# Substitutions in a minibinder against a PqqD family protein

The target is a bacterial PqqD family protein.

Target sequence: MTVMAQVEGLDINEVQDGYVVYQPSQDRVHYLNTTAAVIFEYCDGLQSADEIIAQVASAFDVPAERQGEIRQCLDNLVREGLVAPKA

Starting binder: MSEEELKEEIAEVIEEELPGYIEAFAEVFKALKSKFDDLFYDTALNEKLSELFRGARGKLLGSGLSEEAKELIEERPFVVVLVFKEIIEELQ

The two are predicted to dock like this:
């Protein structure tokens, strides 16, 4: 089972309305708004992508037609090197 | 000097010398800040944020900032983004 985890070595800084995340290896910064920050927090290395999407959708009453936005955000976090799938 | 005192010094230089960067960061933060009903994450806007961060850092390292403030920026580069965000939040 593949689970999703925050990448190690990130410099994660909570701000009033989300996170500012610095990737030293790539010299990049990311602003994660409140919603992206919640998704990022669920990436605890214990839950699959589908489980995270379901939990976020349930917690925020996300209608079914918008749940693809949660998946897109998670996919973007993976693409940018902030989250990684683990076996 | 405390990290807070160094951040205040950085903020003063930003306000005096980099007002165009304040405006640019504000536009990117506004576009990236979304309620649940909008975008969750935008790769293109976060790439723009990284470009602004690198540009602003370069200007600040070449500025009249104290050596301690420049060392803070070199050791913890994300501080640049945090200071811009703090300035912008005070304007709202």
């Amino acid at each position: 089972m593949t689970v999703m985890a925050q990448v190690e070595g990130l410099d994660i800084n909570e701000v009033q309305d989300g996170y500012v995340v610095y990737q030293p290896s790539q010299d990049r910064v990311h602003y994660l708004n409140t919603t992206a920050a919640v998704i990022f927090e669920y990436c605890d290395g214990l839950q699959s992508a589908d489980e995270i999407i379901a939990q976020v959708a349930s917690a925020f009453d996300v209608p079914a037609e918008r749940q693809g936005e949660i998946r897109q955000c998670l996919d973007n976090l993976v693409r940018e090197g902030l989250v990684a799938p683990k076996a | 000097m405390s990290e807070e005192e160094l951040k205040e010094e950085i903020a003063e230089v930003i306000e005096e010398e980099l007002p165009g960067y304040i405006e640019a960061f504000a536009e990117v933060f506004k576009a990236l800040k979304s309620k649940f009903d909008d975008l969750f994450y935008d790769t293109a806007l976060n790439e723009k944020l990284s470009e602004l961060f690198r540009g602003a850092r370069g200007k600040l390292l070449g500025s009249g900032l104290s050596e301690e403030a420049k060392e803070l920026i070199e050791e913890r580069p994300f501080v640049v983004v945090l200071v811009f965000k703090e300035i912008i939040e005070e304007l709202q």

Every structure and binding effect here is a model's prediction, presumably sensible but never measured.

## Asparagine in place of Phe40

Binder loop residue Phe40 lies against the target's Thr35, Glu69, Ile70 and Cys73. How does asparagine here compare with the starting design, our first reference?

The design is predicted to bind more tightly and becomes the reference. Asn40 only grazes the target's Asn33 and Cys73, but binder Leu39 now meets target Thr35 and Glu69, and binder Tyr41 meets target Leu32. Removing the ring may let these neighbours settle in.

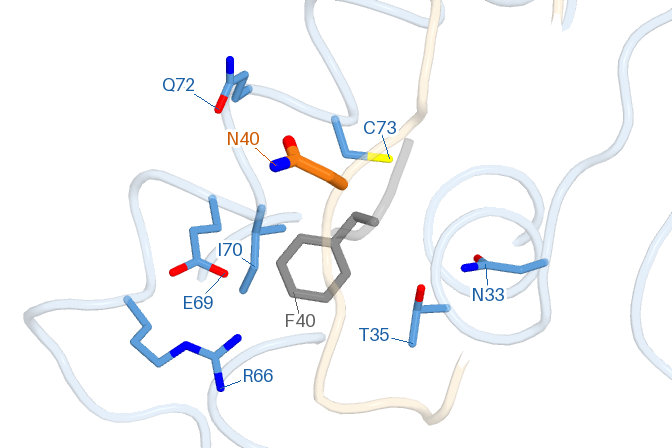
Asparagine (orange) in place of Phe40 (gray), with target residues in blue, including Thr35, Glu69 and Cys73. The close-ups each come from a single predicted structure, whose polar contacts are dashed; the description keeps to bonds found in a majority of the models.

## Glutamate in place of Asp38

In the same loop, Asp38 makes a backbone hydrogen bond with target Thr35. What does lengthening this acid do?

Predicted binding weakens, so Asp38 stays. Glu38 merely brushes target Glu69, the backbone bond is gone, and binder Ser34 loses its hydrogen bond to target Asn33. With the charge unchanged, altered loop geometry is the likely cause.

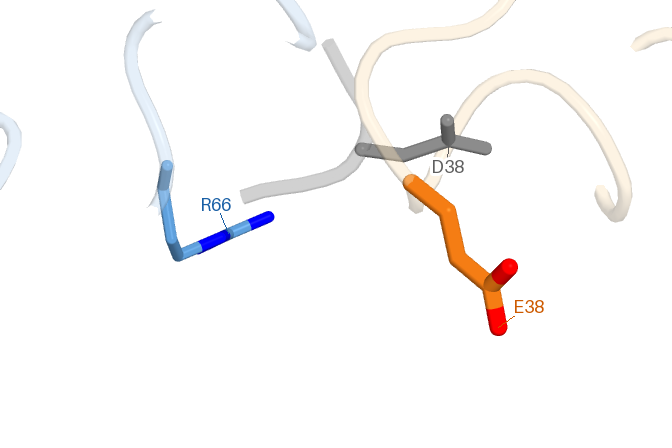
Glutamate in place of Asp38, with target Arg66.

## Tyrosine in place of Asn46

Asn46, in binder helix 3, rests on target His30 and hydrogen-bonds to the backbone of target Tyr31. How does tyrosine fare?

It is predicted to bind more weakly, and the reference stands. Tyr46 keeps both contacts and reaches target Glu80, but binder Tyr41 loses hydrogen bonds to the target's His30 and Asn76. The added ring probably disturbs Tyr41, which uses the same patch.

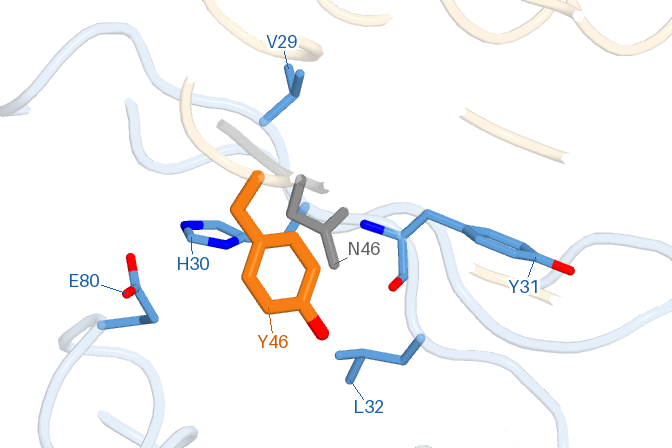
Tyrosine in place of Asn46, with target His30, Tyr31 and Glu80.

## Glutamine in place of Phe78

Phe78, in binder helix 5, covers the target's Asp11, Asn13 and Tyr22. What happens when an amide replaces the ring?

The model predicts tighter binding, and Gln78 is carried forward. It contacts target Asp11 and Tyr22, while binder Phe53 gains contact with target Asp27. This largely polar patch may prefer a partner capable of hydrogen bonding.

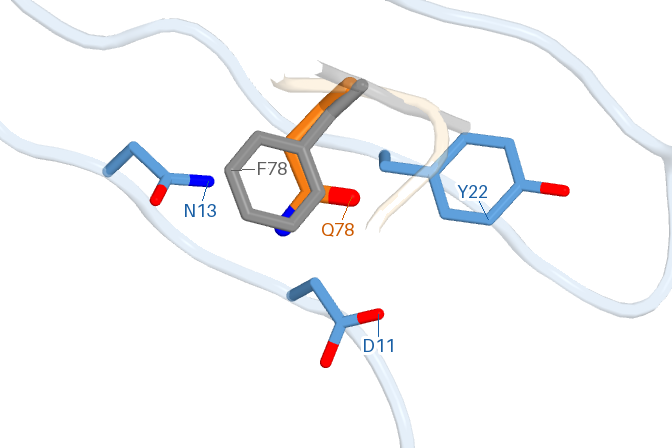
Glutamine in place of Phe78, with target Asp11, Asn13 and Tyr22.

## Glutamate in place of Phe36

In the reference, binder loop residue Phe36 only skims target Thr35. What is the effect of a charged side chain?

This design becomes the reference, as it is predicted to bind more tightly. Glu36 has just faint contact with the target's Asn33, Thr34 and Thr35, while binder Leu39 gains target Arg66. Glutamate plausibly suits a site where a hydrophobic ring finds little target surface to cover.

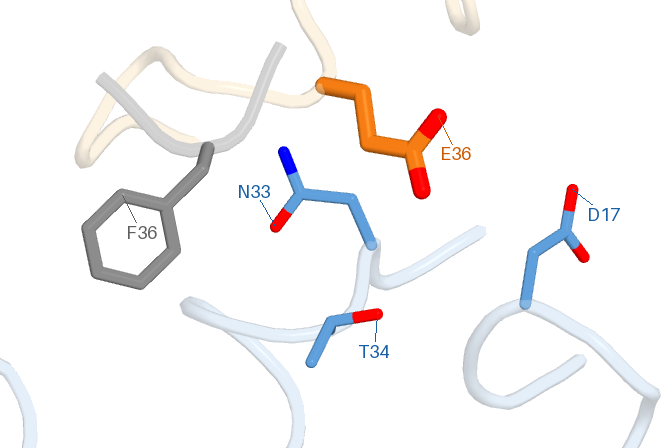
Glutamate in place of Phe36, with the old binder laid onto the new pose beside target Asp17, Asn33 and Thr34.

## Valine in place of Thr43

Thr43, in binder helix 3, scarcely reaches the target's Asn76 and Glu80. Does exchanging its hydroxyl for a methyl matter?

Predicted binding is about the same, so Thr43 remains. Val43 sits against target Asn76, but this small contact apparently adds little.

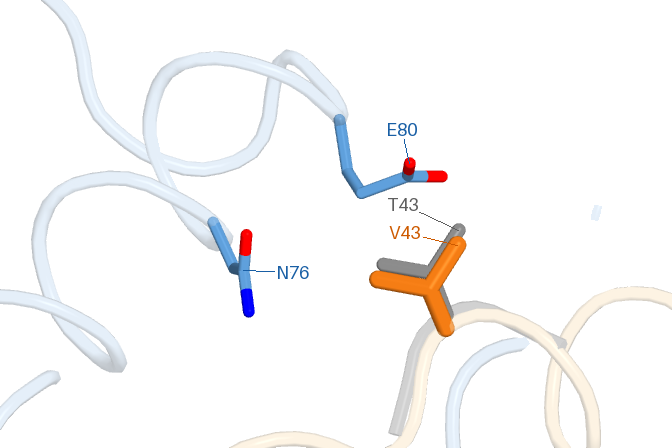
Valine in place of Thr43, with target Asn76 and Glu80.

## Tryptophan in place of Leu49

Leu49, also in helix 3, leans on target Val29 in a strand. What comes of a much larger hydrophobic residue?

The design is expected to bind more weakly, and leucine is kept. Trp49 still contacts Val29, and binder Tyr41 gains packing against target His30. These contacts do not explain the decline, though the bulky ring may fit awkwardly.

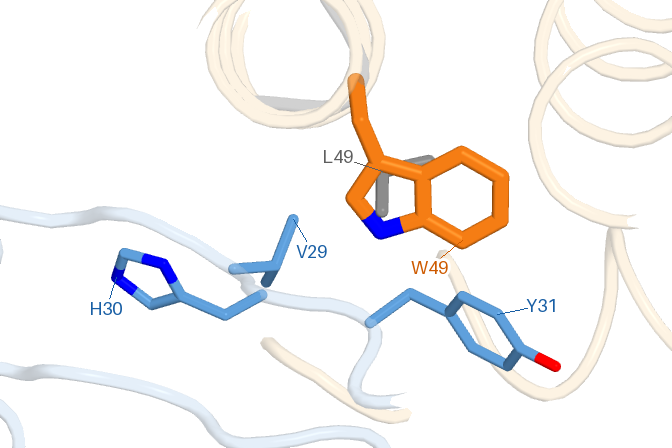
Tryptophan in place of Leu49, with target Val29, His30 and Tyr31.

## Tryptophan in place of Gln78

Binder Gln78 currently touches the target's Asn13 and Tyr22. How does tryptophan compare?

The prediction hardly changes, and Gln78 stays. Trp78 spans target Asp11, Asn13 and Tyr22 and hydrogen-bonds to Asn13, while binder Arg76 loses its own bond to that residue. Unlike phenylalanine, tryptophan has a ring NH, which may make it acceptable on this polar patch.

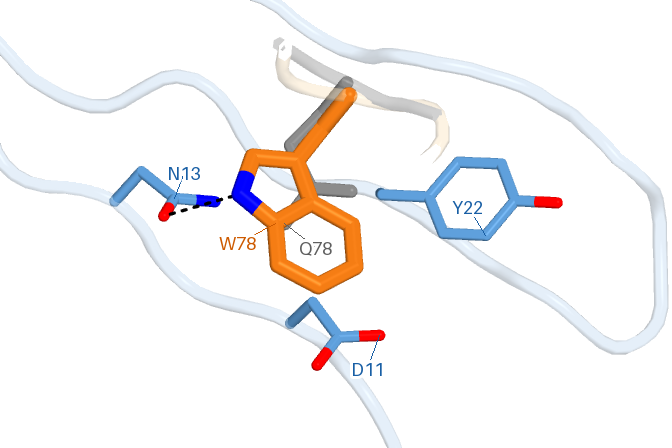
Tryptophan in place of Gln78, with target Asp11, Asn13 and Tyr22.

## Lysine in place of Pro19

Pro19, in binder helix 2, has no lasting contact with the target. Does lysine make a difference?

The design is predicted to bind about as tightly as the reference and is set aside. Lysine generally suits helices better than proline, but it too makes no steady target contact, which probably accounts for the result.

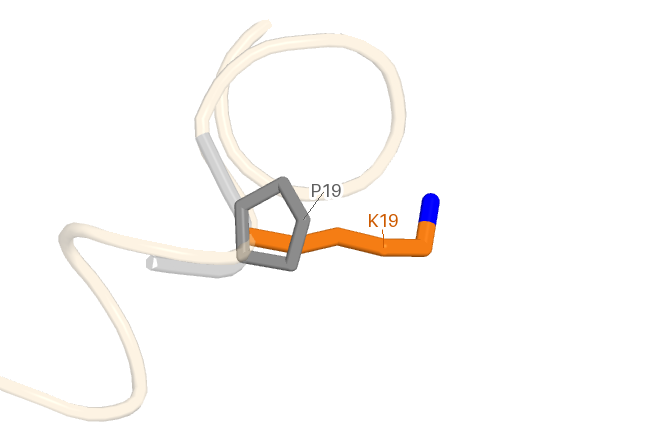
Lysine in place of Pro19, with no target residue near enough to draw.

## Glutamate in place of Asp37

Binder loop residue Asp37 lightly touches target Arg66. What does a longer acid do here?

Computed binding stays roughly level, leaving the reference as it is. Glu37 makes a backbone hydrogen bond with Arg66 but no salt bridge, so its extra reach seems to go unused.

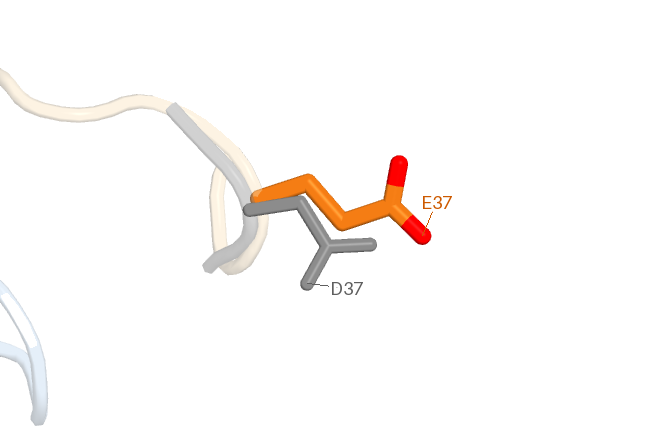
Glutamate in place of Asp37, with no target residue near enough to draw.

## Phenylalanine in place of Leu32

Leu32, in binder helix 2, lies against target Tyr31. How does an aromatic side chain fare?

Tighter binding is predicted, and Phe32 joins the reference. It still meets Tyr31, perhaps with a better fit between two rings. The benefit could also be indirect: binder Asn40 now contacts target Cys73 and hydrogen-bonds to its backbone, and binder Gln78 bonds to target Asn13.

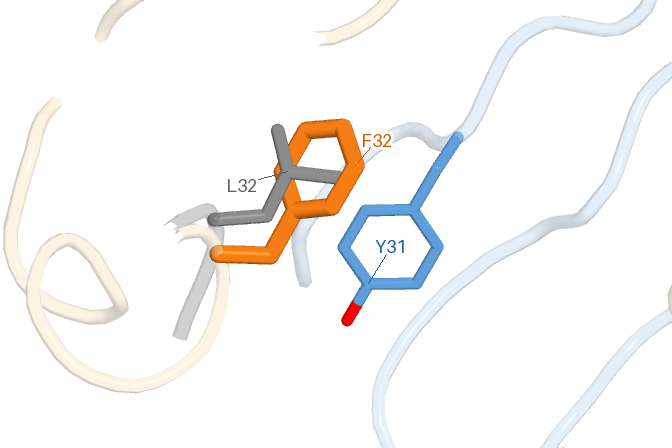
Phenylalanine in place of binder Leu32, with target Tyr31.

## Arginine in place of Thr43

Binder Thr43 still only grazes the target's Asn76 and Glu80. What follows from a long, positive side chain?

The model predicts similar binding, so threonine is retained. Arg43 contacts target Asn76 and Arg79 and forms a salt bridge with target Glu80. Repulsion from Arg79 may cancel what the bridge offers.

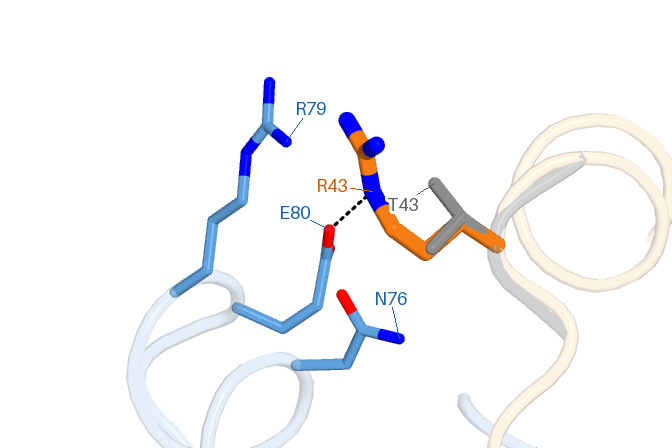
Arginine in place of Thr43, with target Asn76, Arg79 and Glu80.

## Glutamate in place of Gln78

Binder Gln78 now rests on the target's Asp11, Asn13 and Tyr22, hydrogen-bonding to the first two. What if its amide becomes an acid?

Predicted affinity is essentially unchanged, and glutamine stays. Glu78 keeps the Asn13 bond and the contacts with Asn13 and Tyr22. These apparently suffice, despite the like charge of nearby Asp11.

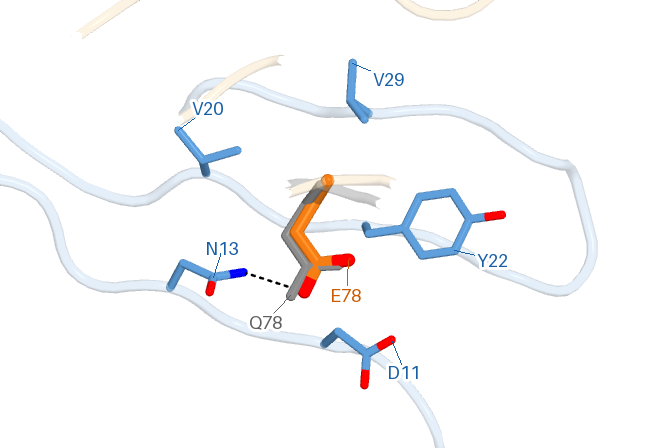
Glutamate in place of Gln78, with target Asp11, Asn13 and Tyr22.

## Phenylalanine in place of Gln78

Binder Gln78 has the same contacts with target Asp11, Asn13 and Tyr22. How does the starting residue behave in the present reference?

This design is predicted to bind more weakly and is dropped. Phe78 touches only Asn13, with no hydrogen bond. Binder Phe53 also loses target Asp27, and binder Leu82 loses target Asn13. Glutamine, glutamate and tryptophan all carry a polar group, so lacking one is a likelier problem than size.

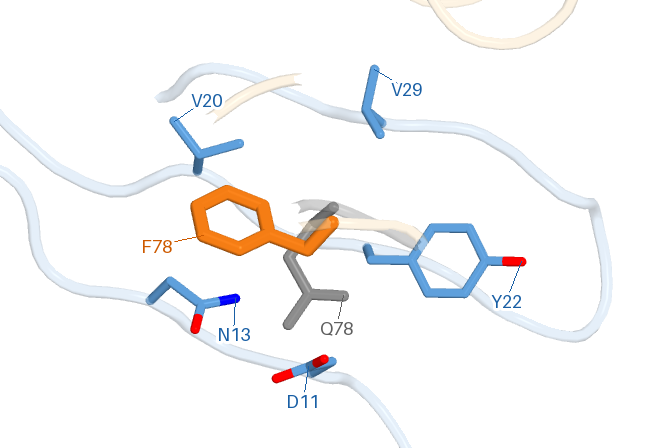
Phenylalanine in place of Gln78, with target Asp11, Asn13 and Tyr22.

## Aspartate in place of Glu47

Glu47, in binder helix 3, makes slight contact with target Arg28. Does shortening it matter?

Binding is expected to be much the same, and Glu47 is kept. Asp47 forms a salt bridge with Arg28 but also lies near target Glu80, so attraction and repulsion may balance.

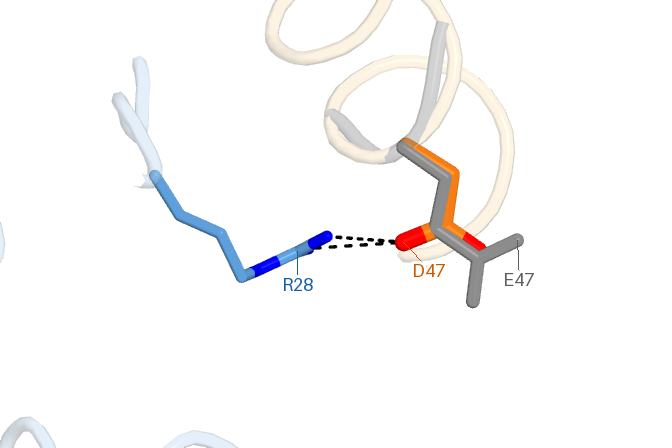
Aspartate in place of Glu47, with target Arg28.

## Tyrosine in place of Asp38

Binder Asp38 now makes its backbone hydrogen bond with target Asn33. What does a large ring do at this loop position?

Weaker binding is predicted, so the reference holds. Tyr38 lies against target Val62 and Arg66, but the backbone bond disappears, and binder Asn40 loses its packing against target Gln72 and Cys73 and its bond to the Cys73 backbone. As with glutamate here, a larger residue seems to unsettle the loop.

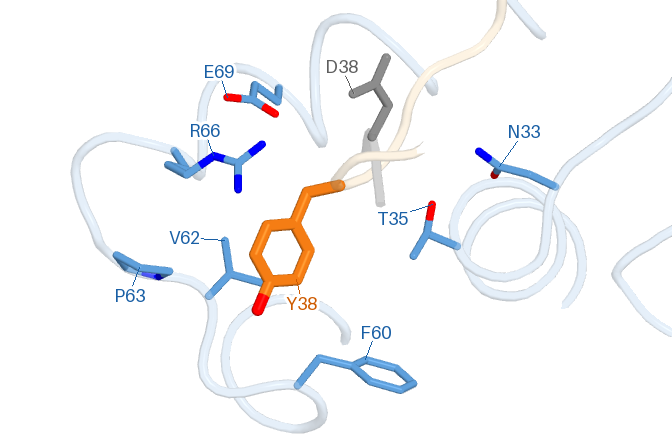
Tyrosine in place of Asp38, with target Asn33, Val62 and Arg66.

## Asparagine in place of Arg76

Arg76, in the binder loop before helix 5, brushes the target's Asp11 and Asn13. How does a short, neutral residue compare?

There is little change in predicted binding, and arginine remains. The asparagine has no steady target contact, and binder Gln78 loses its hydrogen bond and packing with target Asn13. That interaction therefore appears dispensable on its own.

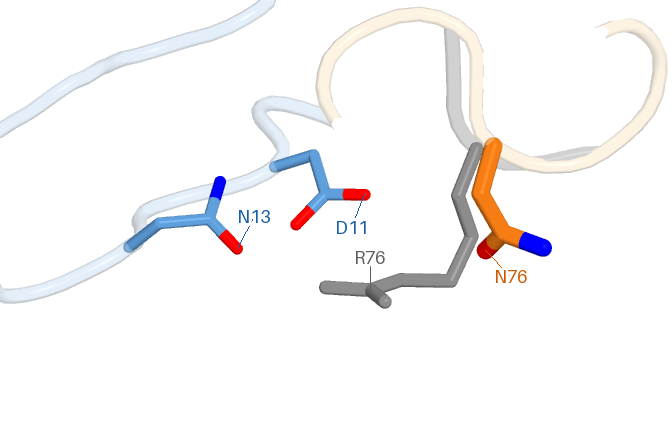
Asparagine in place of binder Arg76, with target Asp11 and Asn13.

## The design with Phe32, Glu36, Asn40 and Gln78

The best design carries phenylalanine in place of Leu32, glutamate in place of Phe36, asparagine in place of Phe40 and glutamine in place of Phe78. It is predicted to bind far more tightly than the start, and its interface is modelled with confidence.

Final binder: MSEEELKEEIAEVIEEELPGYIEAFAEVFKAFKSKEDDLNYDTALNEKLSELFRGARGKLLGSGLSEEAKELIEERPQVVVLVFKEIIEELQ

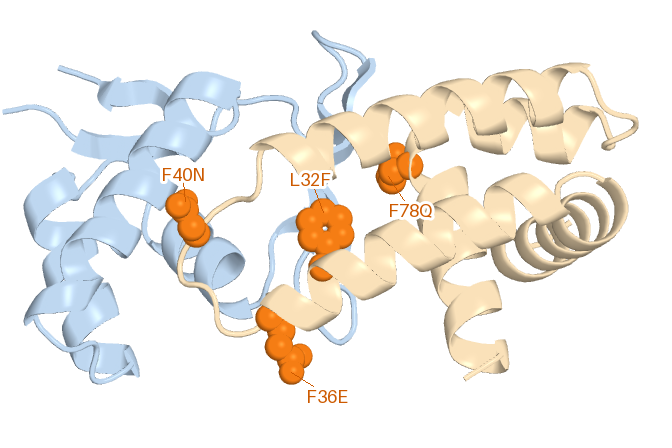
The final complex, with the target pale blue, the binder pale orange and the substituted side chains as orange spheres.

Against the target's helices, the predictions favor a binder loop with hydrophobic Leu39 on target Thr35, Val62, Arg66 and Glu69, and small, polar Asn40 bonding to target Gln72, Cys73 and Asn76. Beside them, aromatic Tyr41 bonds to target His30 and covers target Leu32 and Leu77. This loop does best with a short aspartate at 38 and with glutamate over phenylalanine at 36.

Across the target's strands, they favor hydrophobic cover of Tyr22, Val29 and Tyr31, supplied by the binder's Phe32, Leu49, Phe53 and Val81, and a side chain capable of hydrogen bonding at binder position 78. Binder Asn46 and Ser50 bond to the strand backbone. Binder Arg57 and Lys85 pair with target Asp27 and Asp17, respectively, though no substitution tests these salt bridges.

The predictions disfavor phenylalanine at binder positions 36, 40 and 78, and extra bulk at 38, 46 and 49. They also show no clear reward for salt bridges from positions 43 and 47, where a like charge lies close by.